The target is an esterase from Sulfolobaceae.

Target sequence: MQNLEYVFEDVVRIYDTDAQGIAHYAAYYRFFTNTIEKFFNEKVGIPYPNVNEELWFVMVESHAVYHKPVKLGDRLTVLLSVKLLSKKVIRFDLKILNKGDLTTEGYLIQVAINPKIWKSVEIPKEILDKLSLT

Starting nanobody, numbered sequentially along its chain: QVQLQESGGGLVQAGGSLRLSCAASGNISSGMLLGWYRQAPGKEREFVAGIIRDVTEYADSVKGRFTISRDNAKNTVYLQMNSLKPEDTAVYYCAAKDYLRKTDYWGQGTQVTVSS

Computed backbone of the complex, before any changes:
Amino acid sequence: MQNLEYVFEDVVRIYDTDAQGIAHYAAYYRFFTNTIEKFFNEKVGIPYPNVNEELWFVMVESHAVYHKPVKLGDRLTVLLSVKLLSKKVIRFDLKILNKGDLTTEGYLIQVAINPKIWKSVEIPKEILDKLSLT
Amino acid sequence: QVQLQESGGGLVQAGGSLRLSCAASGNISSGMLLGWYRQAPGKEREFVAGIIRDVTEYADSVKGRFTISRDNAKNTVYLQMNSLKPEDTAVYYCAAKDYLRKTDYWGQGTQVTVSS
Repeated sequence: MQNLEYVFEDVVRIYDTDAQGIAHYAAYYRFFTNTIEKFFNEKVGIPYPNVNEELWFVMVESHAVYHKPVKLGDRLTVLLSVKLLSKKVIRFDLKILNKGDLTTEGYLIQVAINPKIWKSVEIPKEILDKLSLT
Repeated sequence: QVQLQESGGGLVQAGGSLRLSCAASGNISSGMLLGWYRQAPGKEREFVAGIIRDVTEYADSVKGRFTISRDNAKNTVYLQMNSLKPEDTAVYYCAAKDYLRKTDYWGQGTQVTVSS
């Protein structure tokens, strides 16, 4: 069963936008990553993406679908779902709402890596428990 | 499997207040936005206010005048409407929107009429 793990509120800033005040596609990745970072740091209580010297989460795939534009000053509600694709691979699903409208859907896929040897590792159980993955 | 029942609509003078209630039955999940929409005669249904977990959002036209809240023990969402204007006259609908499963549930609507 897919669960909502976190809800975050963000605002479209001037540096997110083009000359017409419309958010650049790259700005949506700021909204996605900001939400994931807040989830880890504030709800889970572990550092992200560099958990420690033997565990980093490294992005290997990202995807976004843009249904409706967002513009300078819009207050966005970002929904985060998290699931385990394997013992080493975690998927973040993100949806962006603006005044009740679903404007953007996306996902990020990240691999647990030991940066000292640059090899994939299993996500430790204590980390999975803190993420409430089921 | 979610049913929504609105109450609290009626006739009120401009500048007055009303409190709308929406009793929800069935399985309300934390992934749902609970909210209020309204539809004036000849216009499309528009967003008024929503709450998902502890995050609230308001349409610009009602910000500062309306407050959405909920009581999880009663499975009820409220819309406190203050400083009402004739432009707020509409049928107000309670909604539960599940963005994860892409399923929407709607109440039957309650009429709010604001007179000069």

All structures are computer models, and every effect on binding is predicted from them rather than measured.

## Round 1: G31D

The CDR1 mutation G31D is predicted to be strongly advantageous. Glycine only grazes target L4, whereas aspartate packs against it, so a short side chain probably fills useful space beside this loop. The gain comes even though binder I52 loses contact with target L79 and binder K102 loses its salt bridge to target E105. This variant becomes the reference, the design on which further mutations are made.

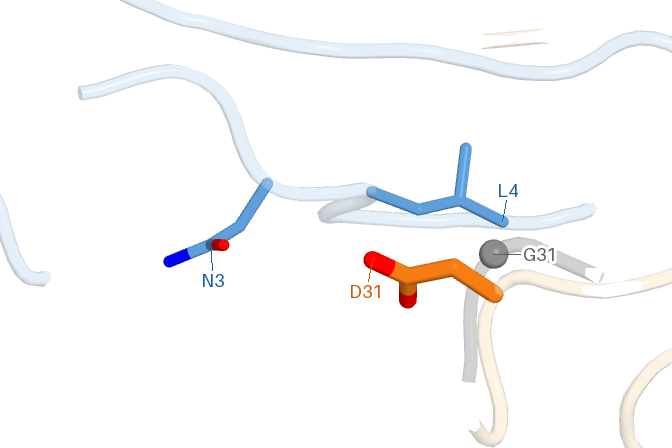
G31D beside target N3 and L4, with the old side chain gray, the new one orange and target residues blue. The close-ups each come from a single predicted structure, whose polar contacts are dashed; the text counts only contacts that most of the models share.

## Round 2: Y99H

In CDR3, Y99H is predicted to be severely damaging. The tyrosine rests on target L79, L97 and L102 and hydrogen-bonds to the backbone of target G100. Histidine, being smaller and more polar, plausibly suits this leucine patch less well, although the variant cannot be placed reliably on the target.

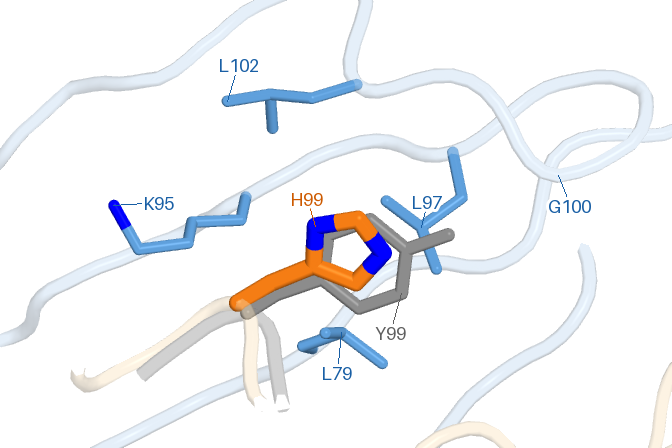
Y99H with target L79, K95, L97, G100 and L102.

## Round 3: L33Y and E57L

Combining L33Y in CDR1 with E57L in CDR2 is predicted to be highly damaging. Binder E57 contacts target N98 and K99 and hydrogen-bonds to the K99 backbone. A leucine side chain cannot make that bond, and it merely brushes target E9 and T77. Binder Y33 gains packing against target G100 while binder F47 loses it. Either mutation could be responsible.

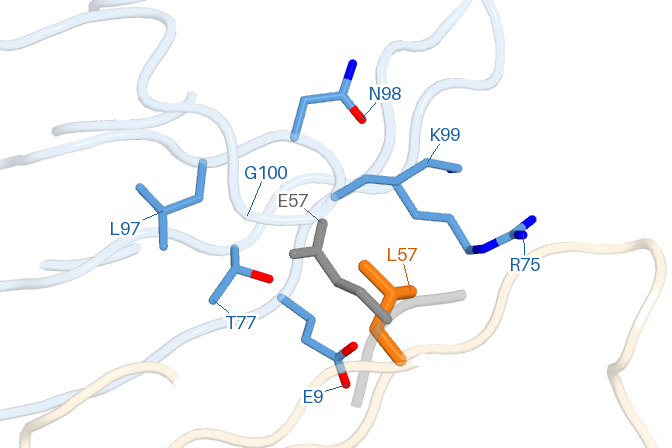
E57L among target E9, T77, N98 and K99.

## Round 4: R53F and E57M

The CDR2 pair R53F and E57M is predicted to do severe damage. In the reference, binder R53 hydrogen-bonds to the backbone of target L4 and lies against target V7, while binder E57 holds the loop at target K99. Hydrophobic replacements may remove both polar anchors, but no dependable model of the complex confirms this.

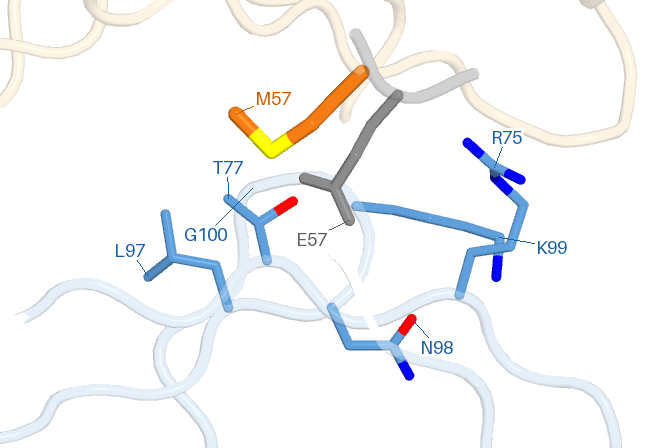
E57M near target N98, K99 and G100.

## Round 5: I52W

Enlarging a CDR2 side chain with I52W is predicted to be strongly damaging. The isoleucine fits against target L4 and V7, where tryptophan may simply be too bulky. The variant's position on the target is uncertain, so crowding remains an inference.

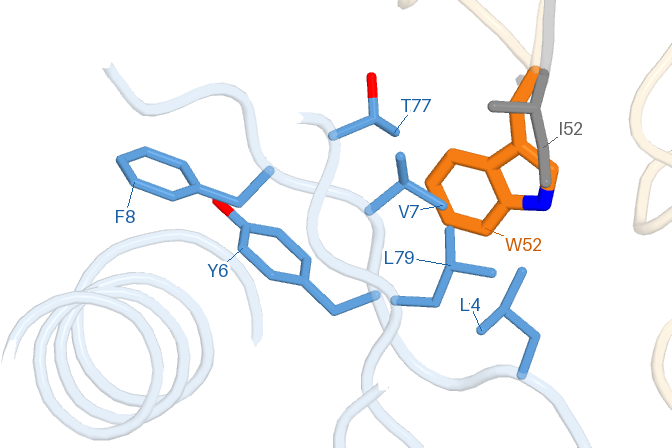
I52W, laid onto the reference pose, with target L4, V7 and L79.

## Round 6: R53G and T56R

Together, R53G and T56R in CDR2 are predicted to be damaging. Glycine gives up the arginine's contacts with target L4 and V7, while binder position 56 only skims target E9 with either side chain. Losing R53 is therefore the likelier cause, though it is not isolated. Renewed contacts from binder I52 to target L79 and binder K102 to target E105 do not compensate.

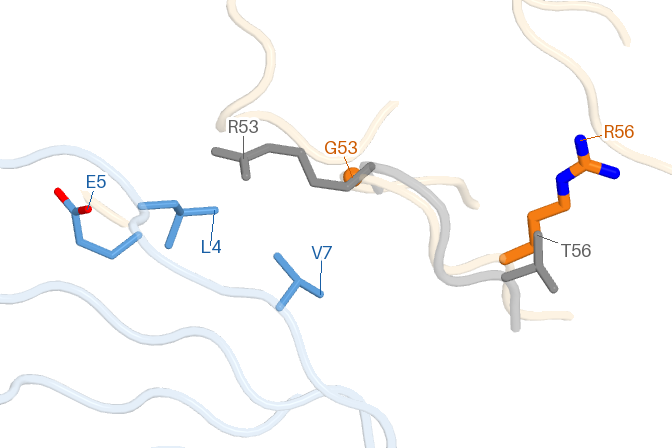
R53G and T56R with target L4, E5 and V7.

## Round 7: R53K and Y99R

The prediction for R53K with Y99R is one of severe damage. The nanobody adopts a different pose, in which its K53 forms a salt bridge with target E61 and its R99 meets target L85. A charge at position 99 probably suits the original leucine patch poorly, though shortening residue 53 may also matter.

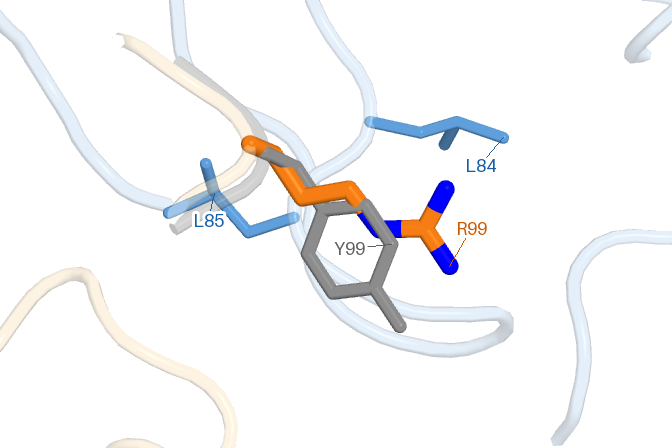
Y99R near target L84 and L85, with the reference binder laid onto the new pose.

## Round 8: K102G and T103L

The CDR3 mutations K102G and T103L are predicted to be tolerated, with essentially no change. Binder K102 has only a marginal contact with target E105 to lose, and neither residue at binder position 103 engages the target steadily. The reference still carries G31D alone.

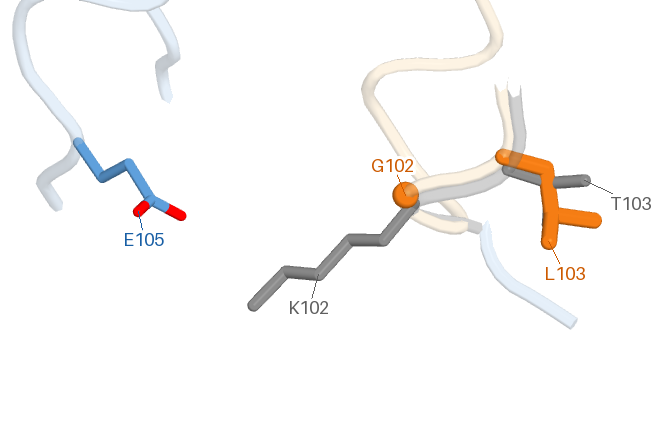
K102G and T103L with target E105.

## Round 9: R53E and Y99D

Introducing the acidic pair R53E and Y99D is predicted to be highly damaging. The pose shifts, taking binder E53 to target M1 and pulling binder D31 off target L4. Binder D99 keeps contact with target L102 and pairs with target K68, but it leaves target L79 and L97 and sits near the like charge of target D101. The new polar contacts appear a poor exchange for the lost packing.

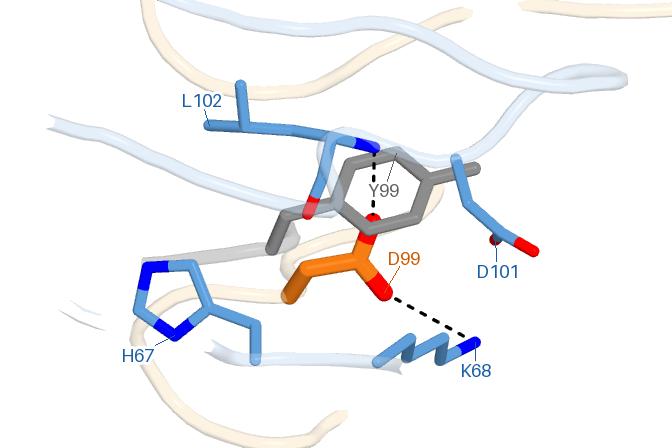
Y99D near target K68, D101 and L102, with the reference binder laid onto the new pose.

## Round 10: Y99F and K102Y

Pairing Y99F with K102Y is predicted to be advantageous. Phenylalanine keeps the packing against target L79, L97 and L102. It cannot hydrogen-bond to the backbone of target G100, but binder K97 now does. Where lysine scarcely reaches target E105, binder Y102 packs against it and hydrogen-bonds to both it and target K95.

Binder I52 also regains target L79, and binder E57 adds a hydrogen bond to target N98, while binder V55 leaves target T77. Neither mutation is tested alone, so the credit belongs to the pair. Both join G31D in the new reference.

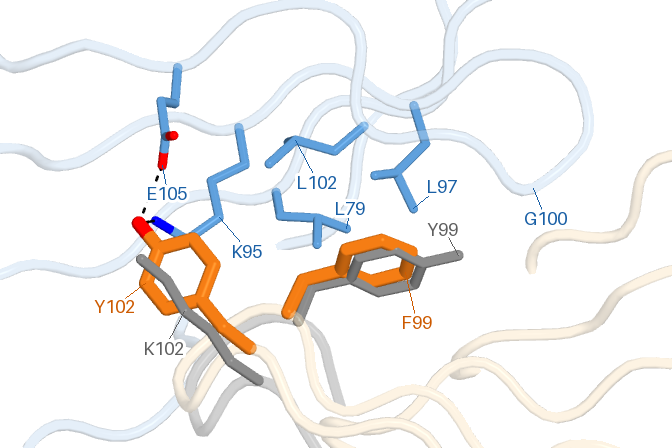
Y99F and K102Y with target L79, K95, L97, L102 and E105.

## Round 11: D31Y

Back in CDR1, D31Y is predicted to be strongly damaging. In the current reference, the aspartate both packs against target L4 and hydrogen-bonds to its backbone. Tyrosine loses that bond but reaches target L79, S81 and K95, while binder F99 loses target L79 and binder L100 loses target N3. The large ring seems to gain its contacts at the expense of CDR3.

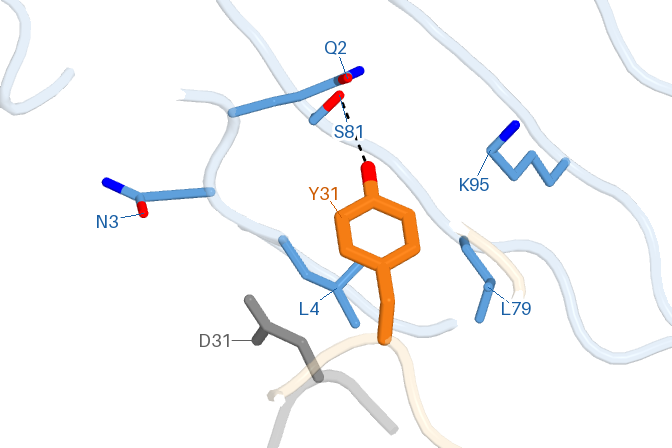
D31Y among target N3, L4, L79, S81 and K95.

## Round 12: F99T and L100Y

Severe damage is predicted when F99T accompanies L100Y. Binder T99 leaves the leucine patch for target K95, and binder Y100 trades target N3 and L4 for Q2, S81 and K95. A ring at position 100 apparently cannot stand in for one at 99, although the two effects cannot be separated.

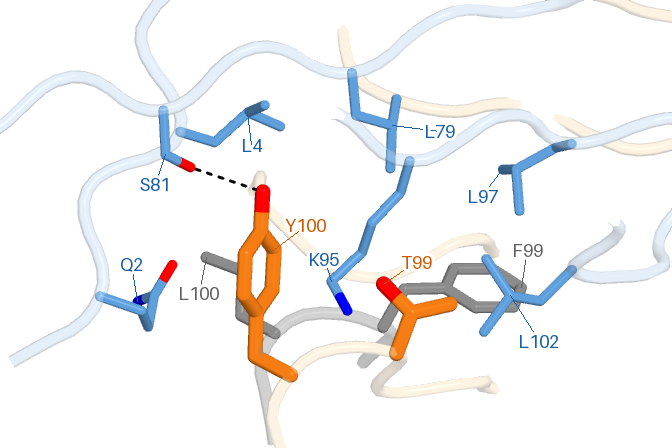
F99T and L100Y with target Q2, L79, S81, K95 and L97.

## Round 13: R101F and Y102V

The double mutation R101F and Y102V is predicted to be highly damaging. Binder position 101 hardly engages the target, with phenylalanine just grazing target Q2. Valine, short and nonpolar, loses the tyrosine's hydrogen bonds to target K95 and E105, which is the more plausible cause. The bonds from binder E57 and K97 to target N98 and G100, respectively, also disappear.

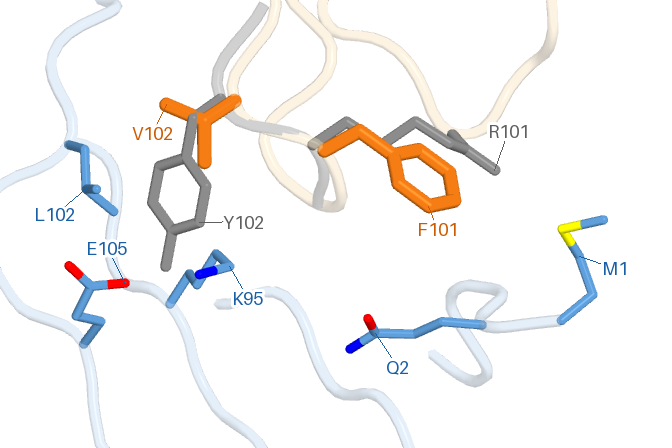
R101F and Y102V with target Q2, K95 and E105.

## Round 14: R53G and E57L

Made together, R53G and E57L are predicted to be severely damaging. Glycine releases target L4 and V7. Leucine settles against target T77, giving up the glutamate's hydrogen bonds to target N98 and K99 and its salt bridge with K99. Nonpolar packing seems unable to replace these CDR2 anchors.

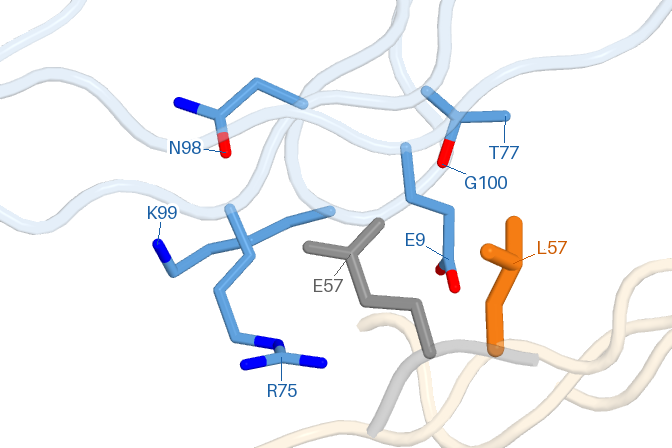
E57L beside target T77, N98 and K99.

## Round 15: Y58Q and Y102R

Y58Q in CDR2, combined with Y102R, is predicted to be damaging. Binder position 58 loses only a faint contact with target K99. Binder R102 forms a salt bridge with target E105 but brings its positive charge close to target K95. A neutral hydroxyl, able to donate and accept hydrogen bonds, may suit this mixed-charge site better, though Y58Q could contribute.

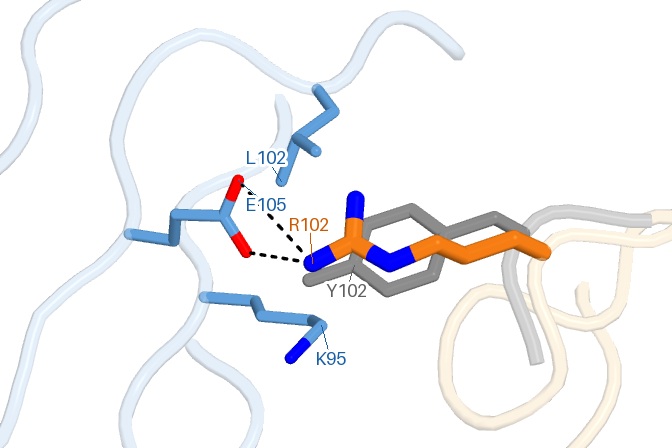
Y102R with target K95, L102 and E105.

## Round 16: E57Y

On its own, E57Y is predicted to be strongly damaging. Tyrosine packs against target R75 and K99 and hydrogen-bonds to the R75 backbone, but it forfeits the glutamate's hydrogen bonds and salt bridge at target N98 and K99. This single mutation suggests that those polar interactions matter more than added bulk.

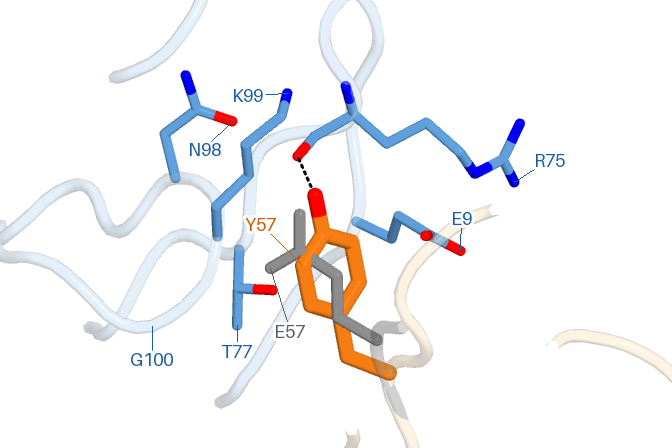
E57Y among target R75, N98 and K99.

## What the target favors

The best design overall carries G31D, Y99F and K102Y. It is predicted to bind far better than the starting nanobody, and its interface is modelled with confidence.

Final sequence: QVQLQESGGGLVQAGGSLRLSCAASGNISSDMLLGWYRQAPGKEREFVAGIIRDVTEYADSVKGRFTISRDNAKNTVYLQMNSLKPEDTAVYYCAAKDFLRYTDYWGQGTQVTVSS

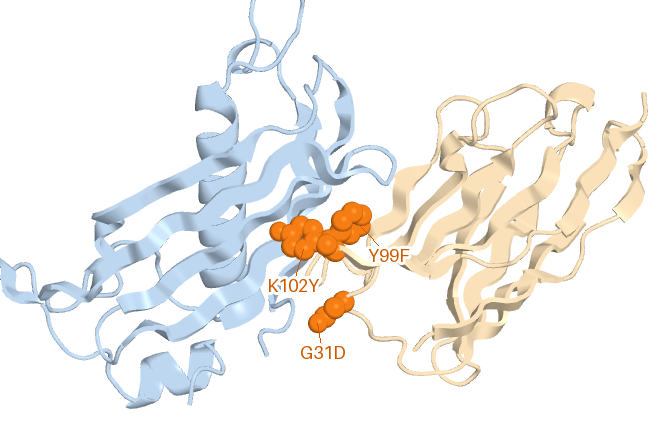
The final complex, with the target pale blue, the binder pale orange and side chains that differ from the start as orange spheres.

The predictions favor a hydrophobic aromatic ring, phenylalanine or tyrosine, at binder position 99 to cover target L79, L97 and L102. Alongside F99, they favor tyrosine at binder position 102 to bridge target K95 and E105. Around target L4 and V7, the preferred binder residues are a compact aspartate at 31, a moderately sized isoleucine at 52 and probably arginine at 53, which is only ever changed in combination. The target loop at N98 and K99 is best matched by glutamate at binder position 57.

The predictions argue against large rings at binder positions 31 and 52, polar or charged replacements for the ring at 99, and hydrophobic or aromatic residues at 57. A new salt bridge or extra packing is unlikely to help if it displaces these core contacts.